Mutating a nanobody against a bacterial DUF6194 domain-containing protein

An asparagine sits on a helix of this bacterial DUF6194 domain-containing protein, offering a polar amide among leucines, a proline and several acidic residues. The binder is a 126-residue nanobody, with both chains numbered sequentially rather than by an antibody scheme. All structures and binding effects here are computed, and experiments might show otherwise.

Target sequence: MQKDEIANYISHHYRGVISVDAWGEQSFFYNPERNLPRGVYFATLKAKDGENDQASGLDRKGVYRFNFGVTKPTFESVLGPKPSRPAAGGVVKTGHNFRQLNTLMPHPVYGWMSWVCILNPDRESFDNLLPLLEESYALAVRKYDKRVKT

Starting design: EVQLVESGGGLVQPGGSLRLSCAASGFSLSRNTKIHWVRRAPGKGEELVARISIFLGSTYYADSVKGRFTISADISKNTAYLQMNSLRVEDTAVYYCARTEPRIIRGIIGDSKLHWGQGTLVTVSS

Structure prediction before any mutation:
Amino acid sequence: MQKDEIANYISHHYRGVISVDAWGEQSFFYNPERNLPRGVYFATLKAKDGENDQASGLDRKGVYRFNFGVTKPTFESVLGPKPSRPAAGGVVKTGHNFRQLNTLMPHPVYGWMSWVCILNPDRESFDNLLPLLEESYALAVRKYDKRVKT
Amino acid sequence: EVQLVESGGGLVQPGGSLRLSCAASGFSLSRNTKIHWVRRAPGKGEELVARISIFLGSTYYADSVKGRFTISADISKNTAYLQMNSLRVEDTAVYYCARTEPRIIRGIIGDSKLHWGQGTLVTVSS
Repeated sequence: MQKDEIANYISHHYRGVISVDAWGEQSFFYNPERNLPRGVYFATLKAKDGENDQASGLDRKGVYRFNFGVTKPTFESVLGPKPSRPAAGGVVKTGHNFRQLNTLMPHPVYGWMSWVCILNPDRESFDNLLPLLEESYALAVRKYDKRVKT
Repeated sequence: EVQLVESGGGLVQPGGSLRLSCAASGFSLSRNTKIHWVRRAPGKGEELVARISIFLGSTYYADSVKGRFTISADISKNTAYLQMNSLRVEDTAVYYCARTEPRIIRGIIGDSKLHWGQGTLVTVSS
């Protein structure tokens, strides 16, 4: 599945989504009517290695990583125990091959915060991940609503 | 109790049409659900005829039925359908609907075990 197809899906199927592309990463925020400076982000598409985010090997031709946050119970149901926070500049210690394509795994840097990722999902994998992406979006909506309520 | 109940089968002449229904009870068709139509015909075993992913609206059709059969779902009626046009004698079979949900275990992304209905007989004969 192409990276742009995922980006288009998120932008057309979820209300109030703003997209920001910076530093080789496209980030999706819930920010309806732009009531907050950036809103609450819930998903990203990354196609380049970062200074502290190189474990996935995103500089390989045609490789991208789709990242999003879920709840701790969901993370543990699909991936097993949530990992501890790594040392600065490190990756979570889960035994995963972070370069592997089309496999759901902990985010190498933010897996300790219940973020998950998949490199180059096929269409069937993306379809089957949609319940998790729906959860990520719903969490962002709840966090946003709490922030704008005074 | 979770059930799928097929209806709309019967005897029809070649070139005729039938509309099969698959009514869900004990659960709601959700955006995560896939509905499958599978037929069992003498000498051929089980054949996946059509599938719909409810959330994406994406469909699959066996080559033997492309252009003649249409799968759809109506979430408000909790029902999936198979519209069968230009029926042929070789379409004679028991037609089952089945559902799956996404299943992710230790990062392996797949589908659940099929949950089957009871089946409905379609006979295409002169």

Round 1 puts phenylalanine in place of Asn32 in the binder's CDR1; predicted affinity increases relative to the starting design. The asparagine rests against target Pro131, while the ring also reaches Leu130 and Glu134, probably burying more of the helix surface. This variant becomes the working design.

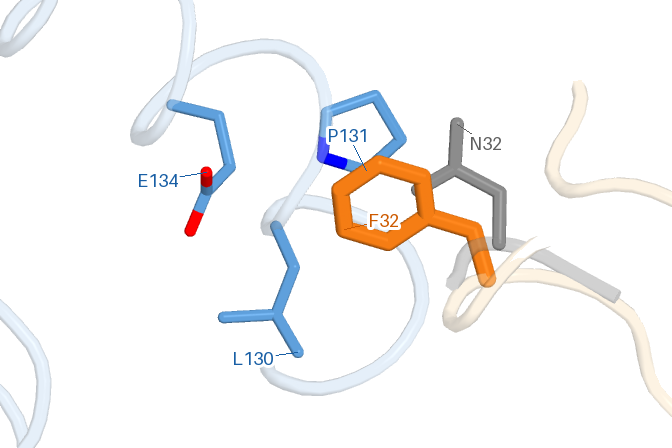
Phenylalanine (orange) in place of Asn32 (gray), with target Leu130, Pro131 and Glu134 in blue. Only one of the repeated predictions is pictured each time, with dashes for its possible hydrogen bonds; the text follows the consensus of the predictions, so the two can differ.

Round 2 brings alanine in place of Pro102 and threonine in place of Asp111, both in CDR3, and the interface is predicted to bind far better. Alanine keeps the contact with target Asn128 but gives up Pro131. Where the aspartate only grazes Asn128, threonine hydrogen-bonds to it and to target Glu124, and removes a negative charge from an acidic neighbourhood.

Elsewhere, binder Arg31 moves its salt bridge from target Glu134 to Glu135 and gains contacts with Thr74 and Pro131, while binder Phe32 leaves target Leu130 and Glu134. Both mutations are kept, though neither can be credited alone.

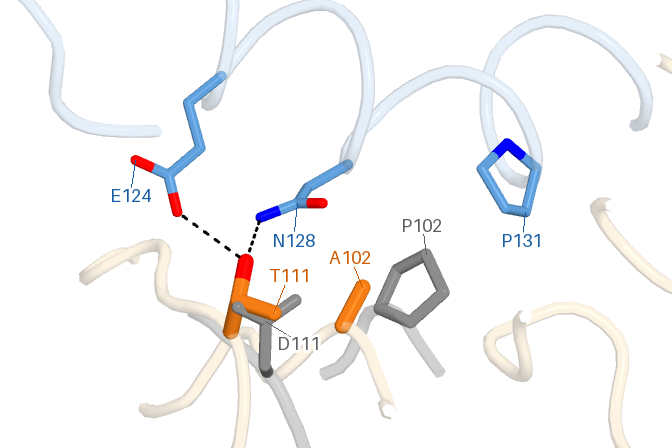
Alanine in place of Pro102 and threonine in place of Asp111, with target Glu124, Asn128 and Pro131.

In round 3, compared with the working design, the binder carrying serine in place of Lys34 shows a large loss of predicted affinity. This CDR1 lysine now forms a salt bridge with target Asp127. Serine, short and uncharged, finds no lasting contact, so the missing charge pair is the likely cost.

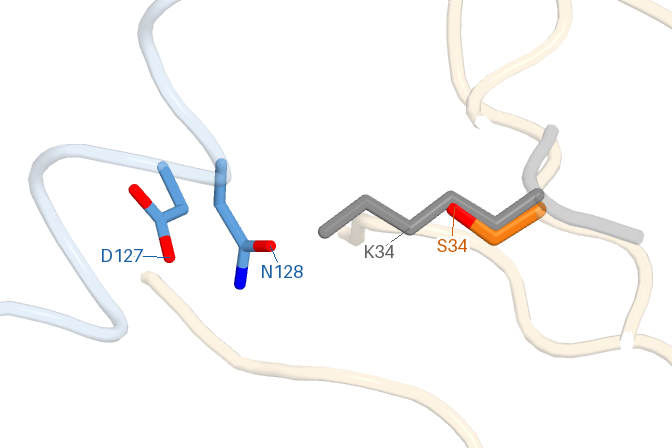
Serine in place of Lys34, with target Asp127 and Asn128.

The round 4 variant, with aspartate in place of Leu56 in CDR2, is predicted to be a stronger binder than the working design. Leucine lies against target Leu130 and Glu134, whereas aspartate only brushes His13, which hardly explains a gain. The benefit may be indirect, since binder Phe55 now settles onto target Leu130. The mutation is carried forward.

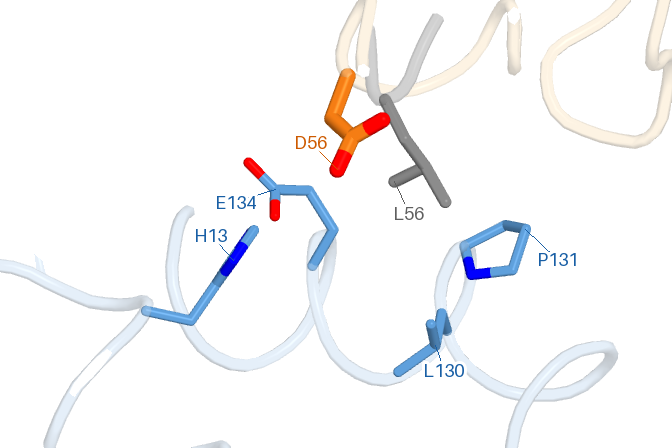
Aspartate in place of Leu56, with target His13, Leu130, Pro131 and Glu134.

For the round 5 binder, carrying serine in place of Arg31 and tyrosine in place of Gly107, modelled association is strongly disfavored relative to the working design. In CDR1, Arg31 hydrogen-bonds to target Thr74, leans on Pro131 and pairs with Glu135. In CDR3, the backbone of Gly107 bonds to that of target Val78 and Leu104, a close approach that may leave no room for a ring. The variant cannot be placed reliably on the target, and either mutation could be responsible.

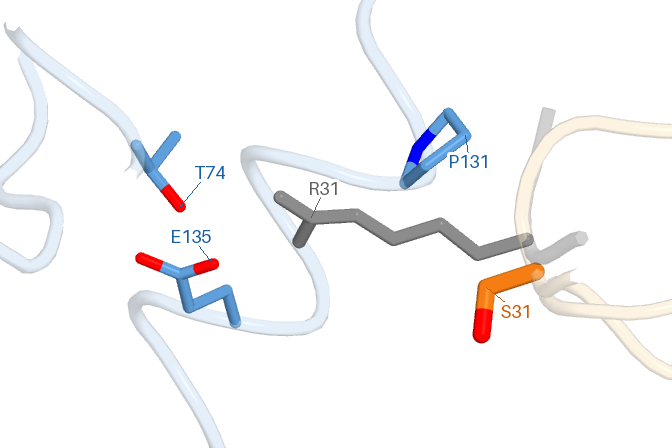
Serine in place of Arg31, laid onto the earlier design's pose, with target Thr74, Pro131 and Glu135.

Round 6 tries isoleucine in place of Phe55 in CDR2, which is predicted to weaken the interaction greatly. Either side chain touches target Leu130, Pro131 and Glu134, but a flat ring may cover them better. Hydrogen bonds also disappear between binder Arg31 and target Thr74 and between binder Thr111 and target Glu124. A new one from binder Asp56 to target Tyr9 apparently fails to compensate.

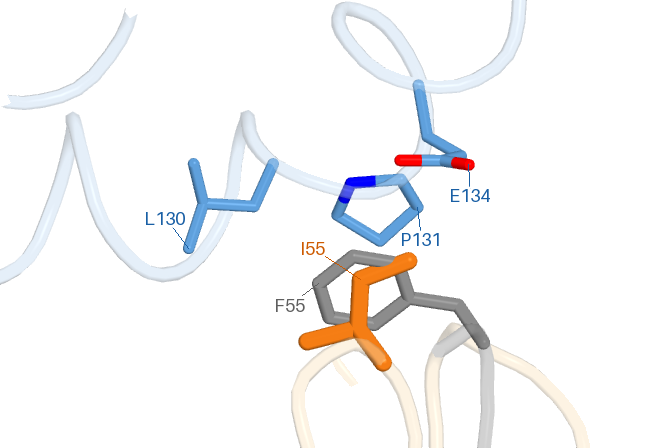
Isoleucine in place of Phe55, with target Leu130, Pro131 and Glu134.

Round 7 puts histidine in place of Ile108 and glutamine in place of Ile109 in CDR3; predicted affinity falls far below that of the working design. Ile108 only skims target Thr103, but Ile109 nestles among target Leu104, Ser125, Asn128 and Leu129. A polar amide among those leucines is the likelier problem, although the mutations come together and yield no trustworthy pose.

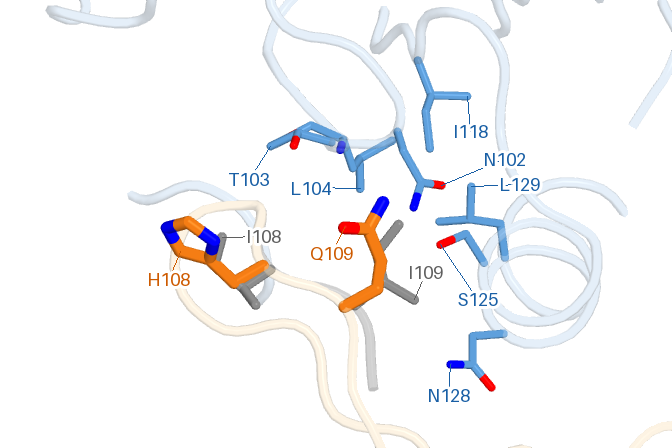
Histidine in place of Ile108 and glutamine in place of Ile109, with target residues including Thr103, Leu104, Ser125, Asn128 and Leu129.

With threonine in place of Arg31 and aspartate in place of Ile109, the round 8 interface is predicted to bind far worse. Again the binding geometry is uncertain. Threonine lacks the arginine's reach and charge, and aspartate would be costly to bury beside the target's leucines, but their effects cannot be separated.

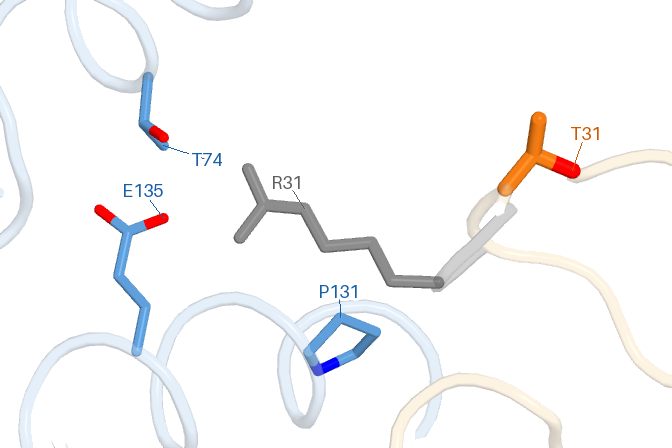
Threonine in place of Arg31, laid onto the earlier design's pose, with target Thr74, Pro131 and Glu135.

In round 9, the binder carrying asparagine in place of Thr111 shows a loss of predicted affinity against the working design. It keeps the hydrogen bond to target Glu124 but drops the one to Asn128. Polarity alone seems insufficient, and the threonine hydroxyl may simply be better placed.

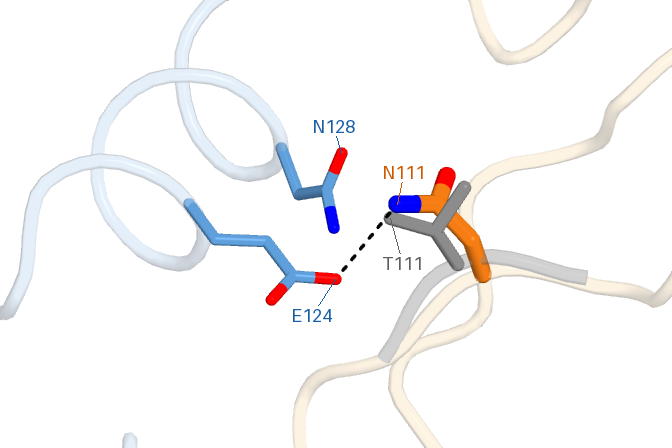
Asparagine in place of Thr111, with target Glu124 and Asn128.

The round 10 variant, with methionine in place of Thr111, is computed to be a weaker binder than the working design. Methionine loses the hydrogen bonds to target Glu124 and Asn128 and makes only glancing contact with the latter. This supports a role for the hydroxyl.

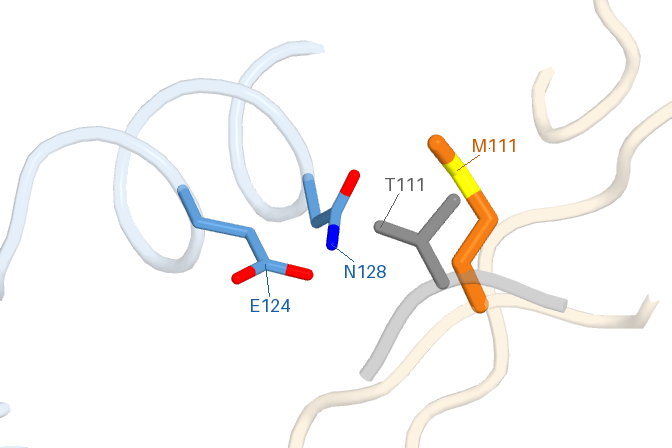
Methionine in place of Thr111, with target Glu124 and Asn128.

For the round 11 binder, carrying asparagine in place of Phe32, predicted association is heavily disfavored relative to the working design. The ring by now lies on target Pro131 and Leu132, and restoring the original residue leaves no dependable pose. The interface may have come to rely more on this nonpolar contact since round 1.

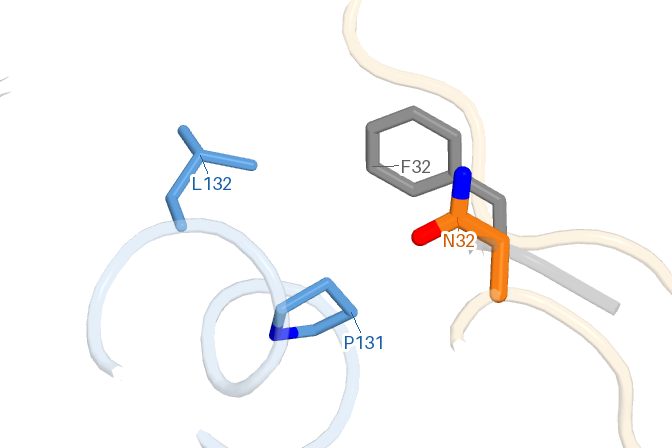
Asparagine in place of Phe32, with target Pro131 and Leu132.

Round 12 combines leucine in place of Gly107 with serine in place of Ile108, and the pair greatly weakens the modelled interaction. No reliable complex emerges. As in round 5, a side chain at binder position 107 might disturb the backbone bonds to target Val78 and Leu104, but neither round changes the glycine alone.

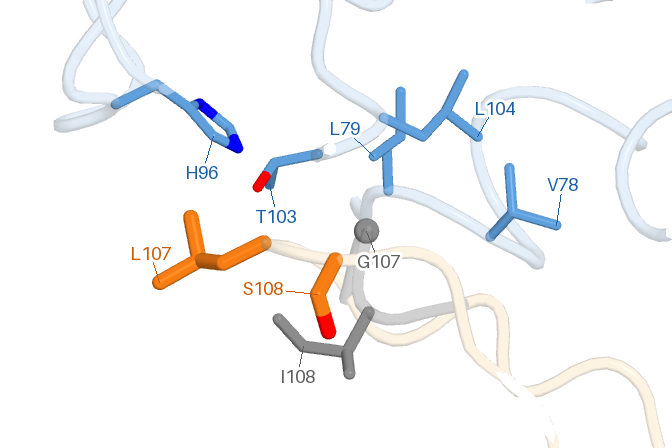
Leucine in place of Gly107 and serine in place of Ile108, with target Val78, Leu79, His96, Thr103 and Leu104.

Round 13 puts asparagine in place of Ile108; predicted affinity roughly matches the working design, which keeps its isoleucine. Either residue scarcely reaches target Thr103. This tolerance suggests that the losses in rounds 7 and 12 owe more to binder positions 109 and 107, though the substitutions at 108 differ.

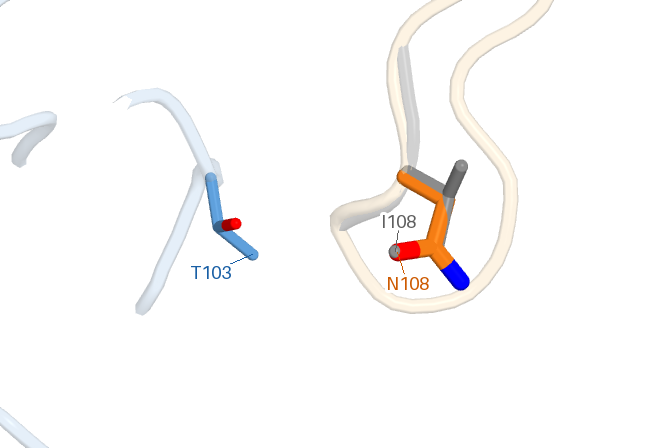
Asparagine in place of Ile108, with target Thr103.

With isoleucine in place of Phe32, the round 14 interface is expected to bind far worse. The packing against target Pro131 and Leu132 disappears, and binder Arg31 loses target Thr74, Pro131 and Glu135. Binder Asp56 gains a salt bridge to target Arg123, seemingly too little in exchange. The ring's shape and reach appear to matter beyond its hydrophobicity.

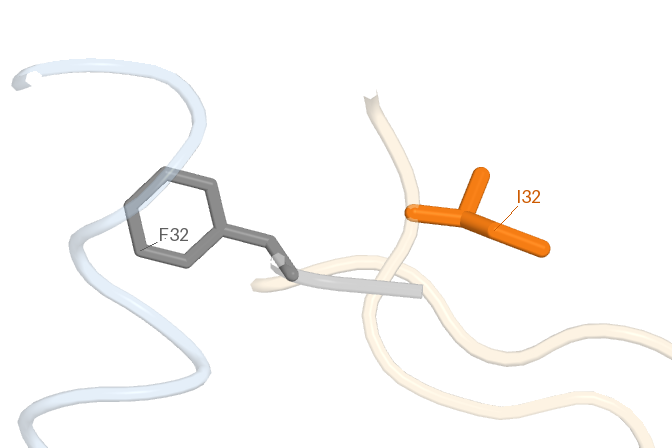
Isoleucine in place of Phe32, with the old binder laid onto the new pose and no target residue drawn.

In round 15, the binder carrying valine in place of Ile104 in CDR3 shows a large loss of computed affinity against the working design. Isoleucine spans target Val78 and Leu132, while valine, one carbon smaller, touches only Val78. It probably leaves a gap in this nonpolar patch.

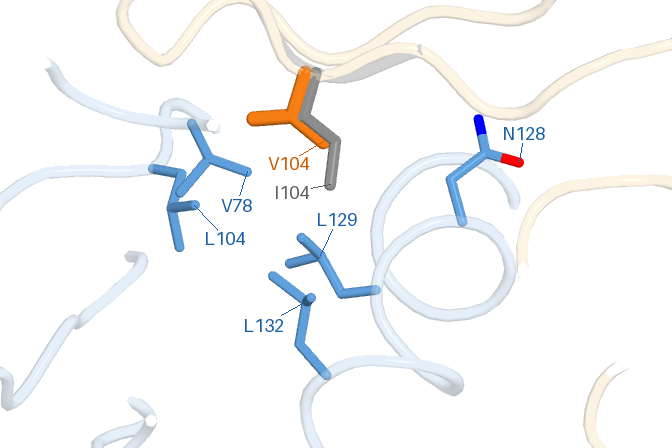
Valine in place of binder Ile104, with target Val78, Leu104, Asn128, Leu129 and Leu132.

The round 16 variant, with histidine in place of Ile104, is predicted to be a much weaker binder than the working design. Histidine keeps target Val78 and adds a hydrogen bond to the backbone of Asn128, but it too loses Leu132. The polar contact seems a poor substitute for that packing.

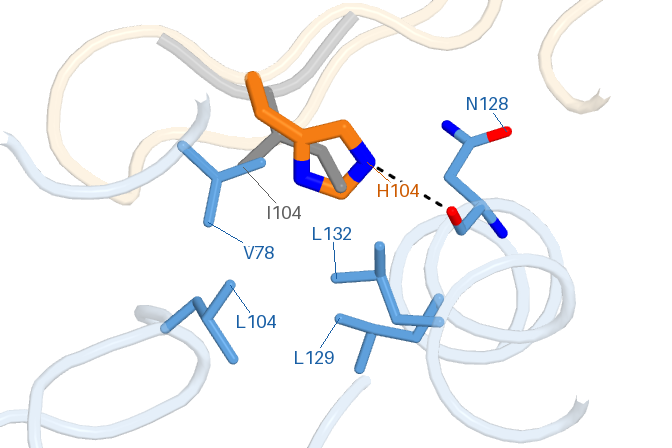
Histidine in place of binder Ile104, with target Val78, Leu104, Asn128, Leu129 and Leu132.

The best design overall is the one from round 4, with phenylalanine in place of Asn32, aspartate in place of Leu56, alanine in place of Pro102 and threonine in place of Asp111. It is predicted to bind far better than the start, and its interface is modelled with confidence.

Final design: EVQLVESGGGLVQPGGSLRLSCAASGFSLSRFTKIHWVRRAPGKGEELVARISIFDGSTYYADSVKGRFTISADISKNTAYLQMNSLRVEDTAVYYCARTEARIIRGIIGTSKLHWGQGTLVTVSS

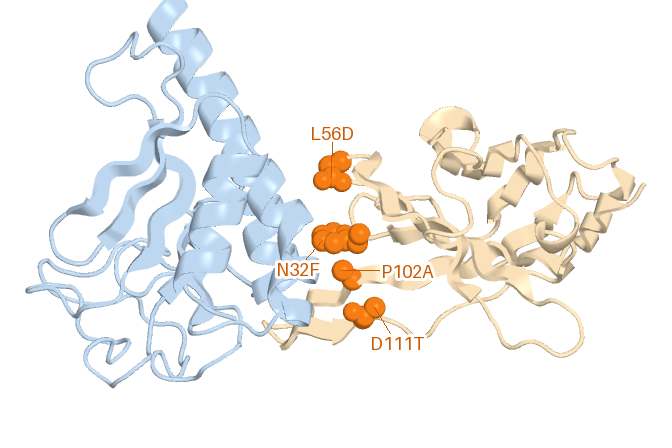
The final complex, with the target pale blue, the binder pale orange and side chains that differ from the start as orange spheres.

Against this target, the predictions favor aromatic rings at binder positions 32 and 55, covering the target helix around Pro131, and isoleucine at binder position 104, bridging target Val78 and Leu132. They favor Lys34 opposite target Asp127, and Thr111 bonding to target Glu124 and Asn128. Aspartate is preferred to leucine at binder position 56, perhaps indirectly. Paired mutations give less certain support to Arg31 near target Glu135, Ala102 against target Asn128, Gly107 for backbone pairing and a hydrophobic Ile109 among the target's leucines.

Binder position 108 appears to have some freedom. Elsewhere, the predictions argue against trading either ring for isoleucine, shortening Ile104 or making it polar, and giving up the charge of Lys34 or the hydroxyl of Thr111. Bulk at binder position 107 and polarity at 109 are probably also best avoided.